Designing a minibinder against ammonia monooxygenase

This site on ammonia monooxygenase from Pseudomonadota poses a mixed chemical problem. It presents strand backbone, aromatic rings and charged side chains close together, and a binder must cover the nonpolar surface while compensating the polar groups for the water they lose. The starting design is a 63-residue minibinder. All structures and binding effects here come from computation, not measurement, and may be mistaken.

Target sequence: MGLLSAKLRSAERGTETRVGFWCPGCDEEHQVSVAGPNAIWGWDRNVDAPTFTPSVLITSGHYCSGQQGKDCWCTYEARFGRKAPFVCFRCHSFVRAGVIEFLGDCTHALAGQKVPLPDLPALRTAQT

Starting binder: DPLRFYRLTILEAENGNRMEAKVILEEEGKPESVTIELPNSDISVDEILELGREKFREMGIEV

A model of the two together, with the target as the first chain:
């Protein structure tokens, strides 16, 4: 596992290569599989201005496939009488030439926006 | 157990191919998480959650 640039890190596991980038919509790093027998994403190998194909989708709660209409964090308070500890969410994005574009169906504040792919947070601080 | 909270997050490509699920157990603000790799899996959400529980048990976490 090592830095490829200010924006990307790699992780090798056997024959699999994953590349990690920071998602400001989810406020976390996503690692996408780009090489190996089960690679899912294509990568143009640009480390400063990457393109990954296809899109990246993160779902939780009732946004997960097959879970719409079932009990989820949105029904938690009615079921248990206390505030849910999590929220259901969706983040759907394209990473193209170092820009992350969030589709309008994202549940977070950056929905519908394009922003530069941020630097990985580990480069800002060493607090861990 | 309503005091044992599970958050399931699924990372997938646009075509519905899943890559991994992160199962997060949060108990009174002390989160623990495990990652389940799901390449081209038809596995259900319930099965993913049970795999997460098994990994927590292997770590010595009661679930």
């Amino acid at each position: 596992m090592g830095l490829l640039s200010a924006k990307l890190r790699s992780a090798e596991r056997g024959t699999e290569t994953r590349v990690g980038f920071w998602c400001p919509g989810c406020d976390e790093e996503h690692q996408v599989s780009v090489a190996g027998p089960n690679a899912i994403w294509g990568w143009d190998r640009n480390v400063d201005a990457p393109t990954f194909t296809p899109s990246v989708l993160i779902t939780s709660g009732h946004y997960c496939s097959g879970q719409q209409g079932k009990d989820c964090w949105c029904t938690y308070e009615a079921r248990f009488g206390r505030k849910a500890p999590f929220v259901c969410f969706r983040c759907h994005s394209f990473v193209r030439a170092g820009v992350i574009e969030f589709l309008g169906d994202c549940t977070h504040a950056l929905a519908g926006q394009k922003v530069p792919l941020p630097d990985l947070p580990a480069l800002r601080t060493a607090q861990t | 157990d309503p005091l044992r909270f599970y958050r399931l997050t699924i990372l997938e490509a646009e075509n519905g191919n899943r890559m991994e699920a992160k199962v997060i157990l949060e108990e009174e603000g002390k989160p623990e998480s495990v990652t389940i790799e799901l390449p081209n899996s038809d596995i259900s959400v319930d099965e993913i959650l049970e795999l997460g529980r098994e990994k927590f048990r292997e770590m010595g976490i009661e679930v």

In the starting model, the binder's first strand pairs with a target strand, with backbone hydrogen bonds from binder I10 and E12 to target T59 and L57. Binder L11 and A13 rest against target W41, and binder F5 lies among target W73, Y76 and P85. Each candidate is made from the running best and compared with it.

The first candidate, R7Q, is predicted to be neutral. On the binder's first strand, arginine lies against target F86. Glutamine keeps that contact and adds a hydrogen bond to target S60, which may only repay the cost of shedding water. The starting design remains the running best.

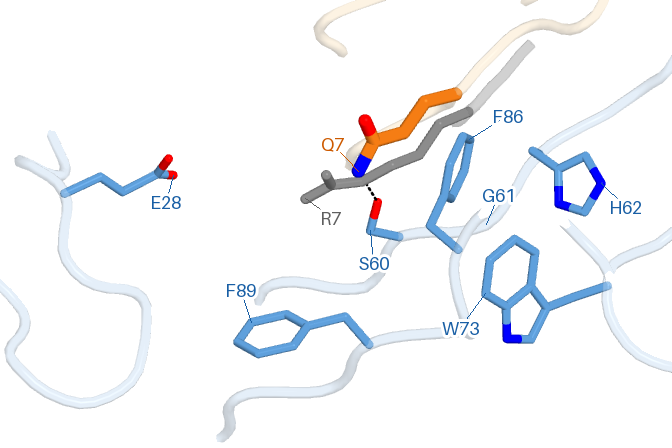
R7Q near target S60, W73 and F86, with the old side chain in gray, the new one in orange and target residues in blue. Each close-up shows one of several predicted models, with close polar atoms joined by dashes; the discussion ignores those that don't recur across predictions.

Y6E is predicted to destabilize the complex severely. This first-strand tyrosine has no persistent contact with the target, yet the candidate cannot be placed reliably on the site. Direct contacts do not explain this; the ring may support the binder's own fold.

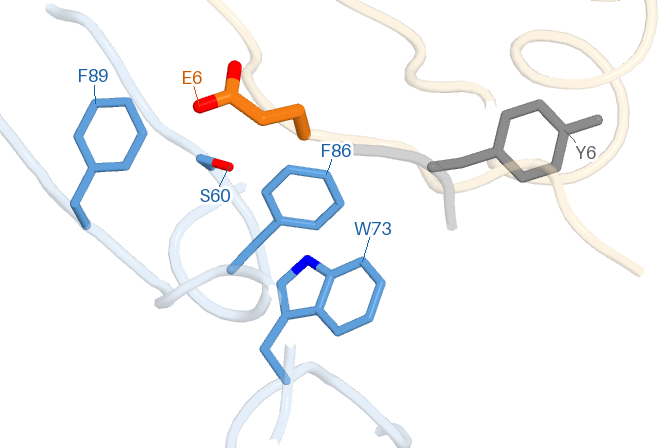
Y6E overlaid on the earlier design's pose, near target W73, F86 and F89.

With M19Q, the modelled interface improves greatly. On the binder's second strand, methionine sits among target R18, Q31, V32, S33, I40 and W41. Glutamine still rests against R18, I40 and W41, and now hydrogen-bonds to the target backbone at Q31 and S33. Its amide probably satisfies polar groups that methionine merely covers. Binder N40 also gains a hydrogen bond to target N38. This candidate becomes the running best.

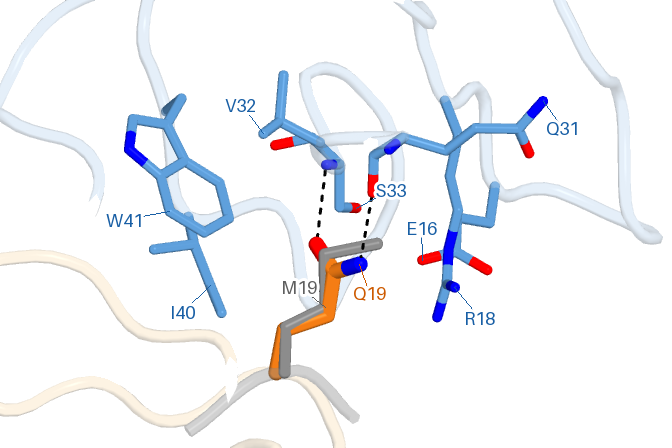
M19Q among target R18, Q31, S33, I40 and W41.

Q19S is predicted to be strongly deleterious. Serine touches only target W41, giving up the bonds to the target backbone and the contacts with R18 and I40, and binder N40 loses its hydrogen bond. Polarity apparently counts for little when the side chain is too short to reach its partners.

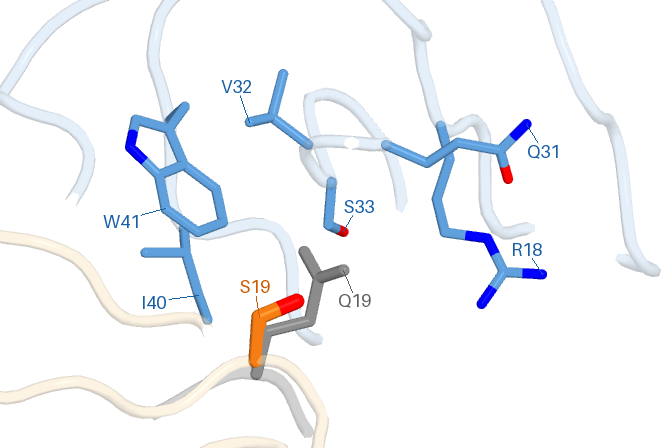
Q19S with target Q31, S33 and W41.

Under E12Q+Q19M, the modelled interface deteriorates sharply. Binder position 12 keeps its backbone pairing with target L57, while methionine at 19 recovers its old packing but cannot make glutamine's hydrogen bonds. E12Q is not tested alone, but the earlier comparison at position 19 suggests that the reversion is enough to explain the loss.

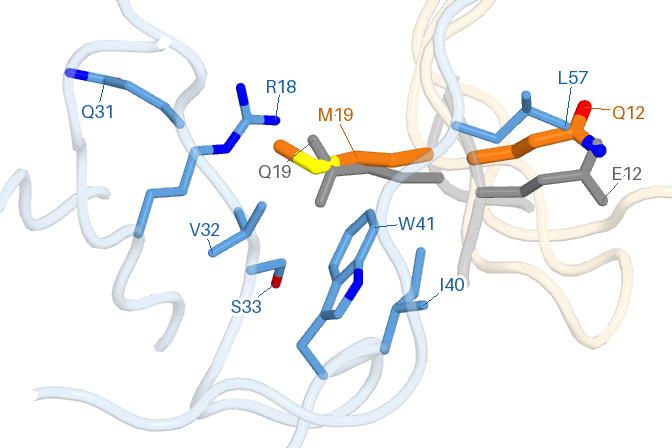
E12Q+Q19M with target Q31, S33, W41 and L57.

Q19R+E26D is predicted to destabilize the complex greatly, and no dependable bound arrangement emerges. Arginine would bring extra length and positive charge next to target R18, while aspartate shortens a second-strand residue that lies against target P85 and F86. Either substitution could be responsible.

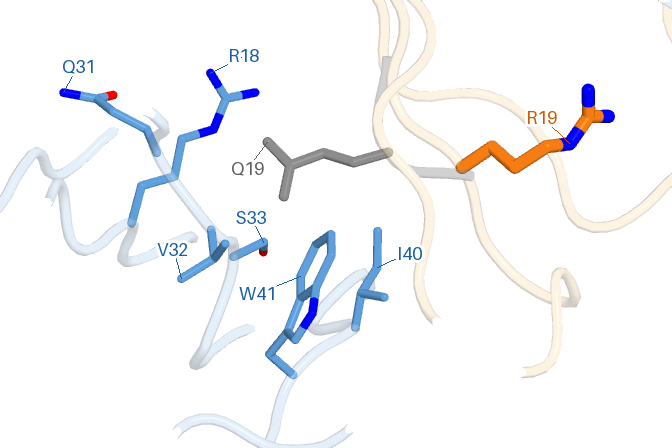
Q19R beside target R18, Q31, S33 and W41.

The next candidate, Q19E, is predicted to be highly deleterious. Glutamate preserves much of the packing, forms a salt bridge with target R18 and hydrogen-bonds to target S33. However, the bonds to the target backbone disappear, as does the one from binder N40. Glutamate has nearly glutamine's shape but cannot donate a hydrogen bond, so this pocket seems to need a neutral amide with the reach to meet the backbone. The running best still carries only M19Q.

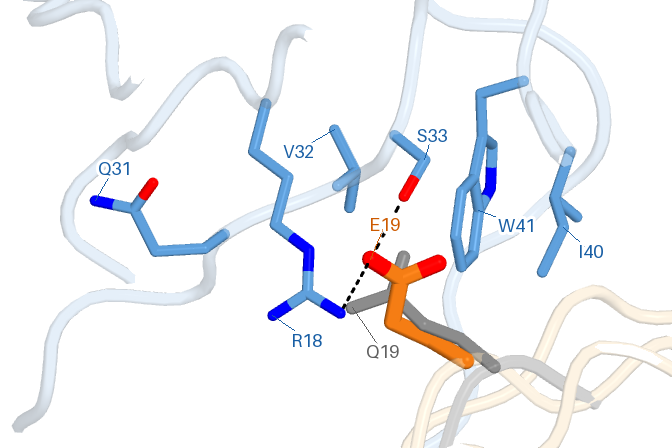
Q19E with target R18, S33, I40 and W41.

R7Q+E14D is predicted to stabilize the complex. Binder Q7 keeps the contact with target F86 and hydrogen-bonds to target S60, W73 and the backbone of V87. In a binder loop, position 14 stays against target H92, and its hydrogen bond moves from target S55 to H92. Elsewhere, binder K22 gains a salt bridge with target E28, while binder L8 and T9 lose hydrogen bonds. R7Q alone was neutral in an earlier background and E14D is not isolated, so the credit belongs to the pair. Both enter the running best.

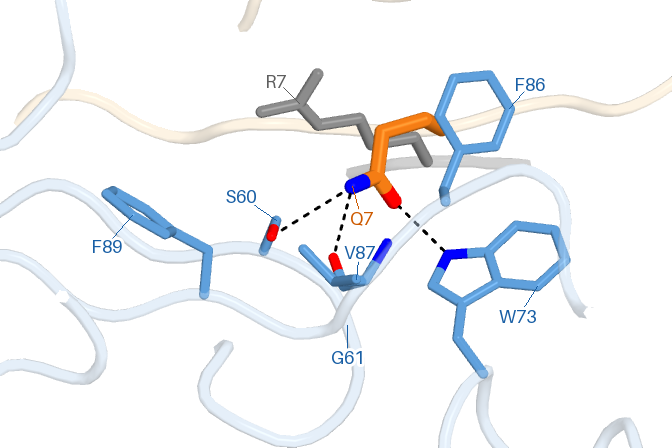
R7Q among target S60, W73, F86 and V87.

With Q7L, the modelled interface deteriorates. Leucine still lies against target F86 but cannot hydrogen-bond through its side chain to S60, W73 or V87. Binder L8 regains a backbone bond to target G61, which apparently does not make up for the lost polar network.

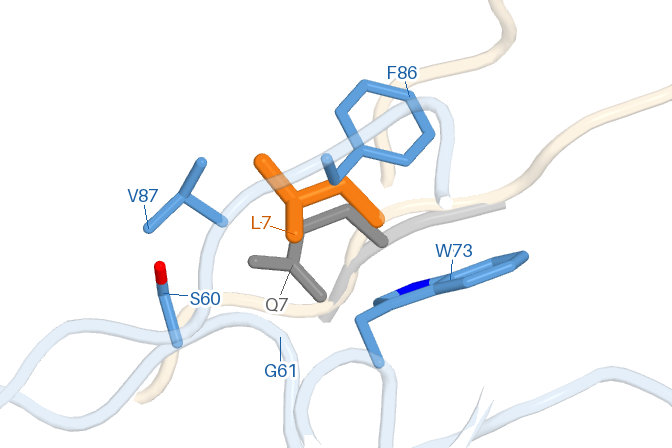
Q7L with target S60, W73, F86 and V87.

A large destabilization of the complex is predicted for E26S+N40T. Serine at binder position 26 still touches target F86, but threonine in the loop at 40 drops the hydrogen bond to target N38. Binder Q7 also loses its bonds to target W73 and V87, although binder L8 and T9 regain theirs. The cost may thus be spread across the interface, and it cannot be assigned to one substitution.

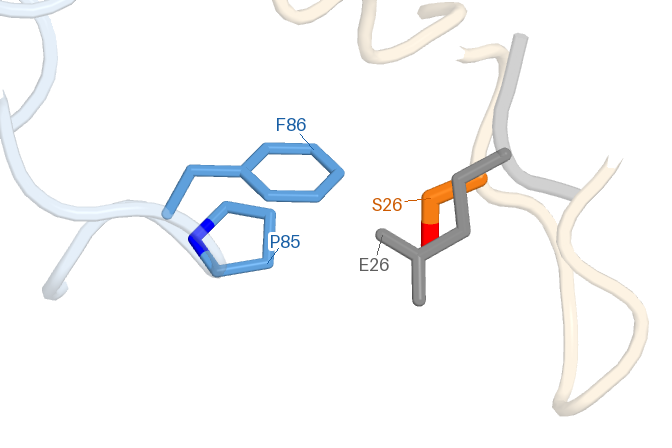
E26S beside target P85 and F86.

Y6G+E12A is predicted to be severely deleterious, leaving the binder's placement uncertain. Binder Y6 only grazes target W73 and F86, and binder E12 lies against target L57, making a backbone bond that alanine could in principle keep. Glycine tends to loosen strands, and the result echoes Y6E, but E12A may contribute too. The running best is unchanged.

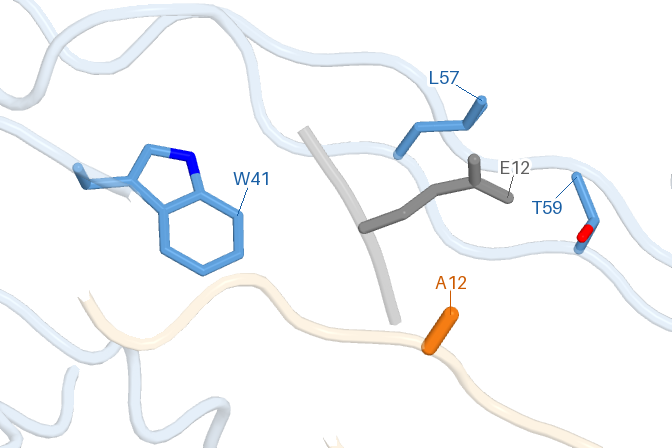
E12A superimposed on the earlier design's pose, with target W41, L57 and T59.

V45Y is predicted to be beneficial. From the binder's helix, valine touches target Q67, whereas tyrosine reaches both C64 and Q67. The larger ring probably covers this target loop more fully. The gain comes even though binder Q7 loses its hydrogen bond to target S60 and binder K22 its salt bridge. V45Y joins the running best.

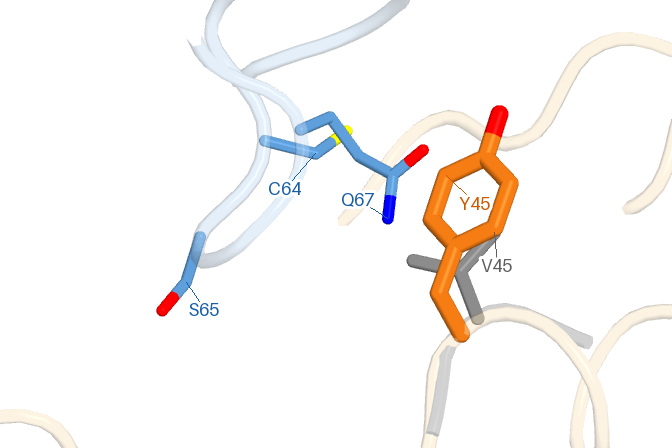
V45Y next to target C64, S65 and Q67.

E37Q is predicted to destabilize the complex. On the binder's third strand, glutamate forms salt bridges with target R13 and R18, while glutamine manages only a hydrogen bond to R18. Contacts also shift elsewhere, but the lost charge is the likeliest cause. Compare binder position 19, where the preference runs the other way: both positions meet target R18, so a nearby arginine alone does not decide between acid and amide.

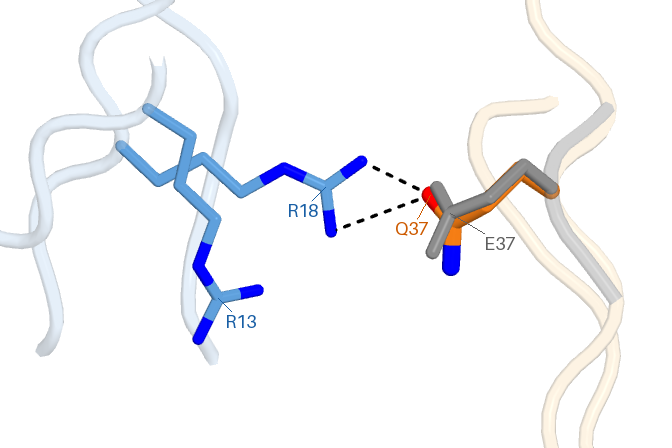
E37Q with target R13 and R18.

The modelled interface deteriorates drastically with E12P, and no reliable binding mode is found. Binder E12 pairs with target L57 through its backbone. Proline lacks an amide hydrogen and fits poorly into strands, so it probably disrupts the pairing between the proteins.

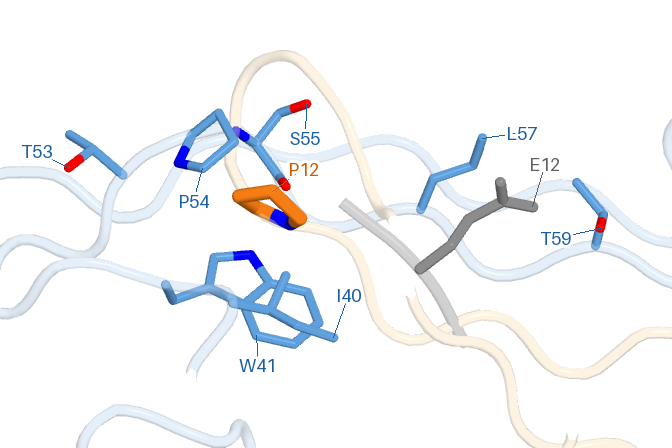
E12P overlaid on the earlier design's pose, near target W41, L57 and T59.

L3M is predicted to be neutral and is not kept. In a loop near the binder's N-terminus, leucine just brushes target R82, and methionine makes no lasting contact. There seems to be little at stake for either side chain.

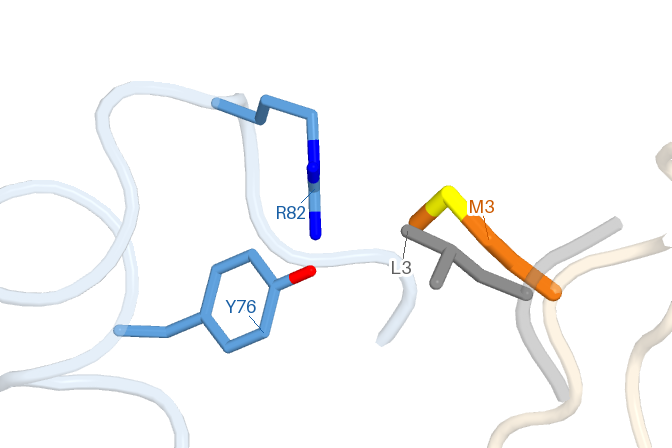
L3M near target Y76 and R82.

For Q7K, the predicted effect is deleterious. Lysine retains the contact with target F86 but loses the packing against S60 and W73 and the hydrogen bonds to W73 and V87. New backbone bonds from binder Y6 and L8 do not compensate. Glutamine's advantage may depend on reaching target W73 and V87, which would also explain why it merely matches arginine in the first candidate, where those bonds are absent.

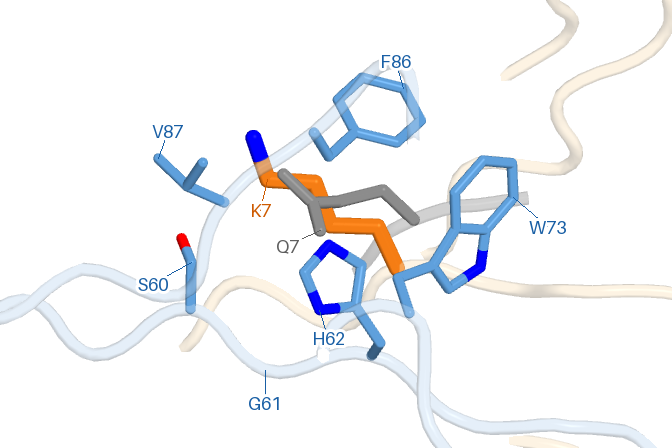
Q7K among target S60, W73, F86 and V87.

N15S is predicted to destabilize the complex. This binder loop asparagine makes only glancing contact with target P54, and serine has no consistent partner. So small a change at the interface does not explain the result; asparagine may help shape the turn.

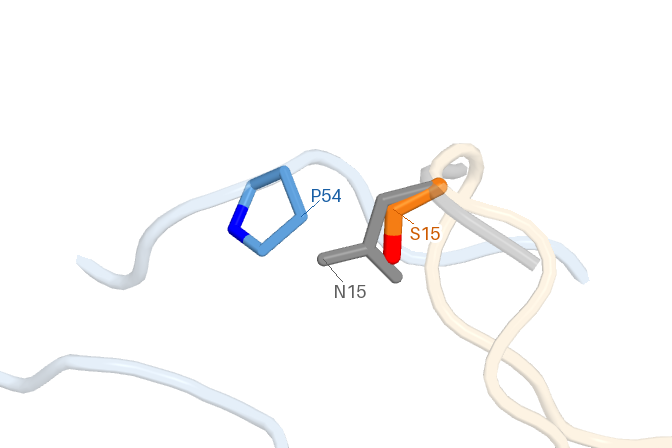
N15S beside target P54.

The best design overall carries R7Q+E14D+M19Q+V45Y. It is predicted to form a far more stable complex than the starting design, and its interface is modelled with confidence.

Final binder: DPLRFYQLTILEADNGNRQEAKVILEEEGKPESVTIELPNSDISYDEILELGREKFREMGIEV

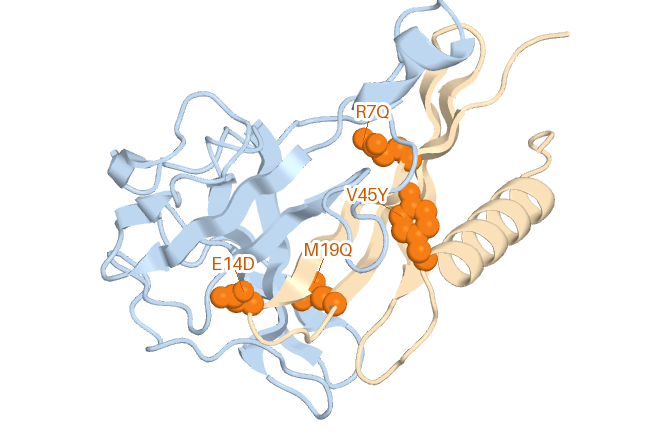
The whole final complex, with the target in pale blue, the binder in pale orange and the side chains that differ from the start as orange spheres.

For this target, the predictions favor a binder strand whose backbone at positions 10 and 12 pairs with target T59 and L57. Nonpolar side chains accompany that pairing in the model, though they are never varied: binder L11 and A13 against target W41, and binder F5 among target W73, Y76, P85 and F86.

The clearest side-chain preference is for glutamine at binder position 19, bonding to the target backbone at Q31 and S33. The predictions also favor glutamine at 7 toward target W73 and V87, an acid at 37 facing target R13 and R18, and tyrosine at 45 against target C64 and Q67. Aspartate at 14, which bonds to target S55 and H92 in the final model, is supported only in combination with Q7.

On the binder, the predictions argue against short, nonpolar or acidic residues at 19, leucine or lysine at 7, proline at 12 and loss of the charge at 37. They also favor keeping Y6 and N15, which appear to matter despite scarcely touching the target, and, less certainly, E26 and N40, which are changed only alongside other positions.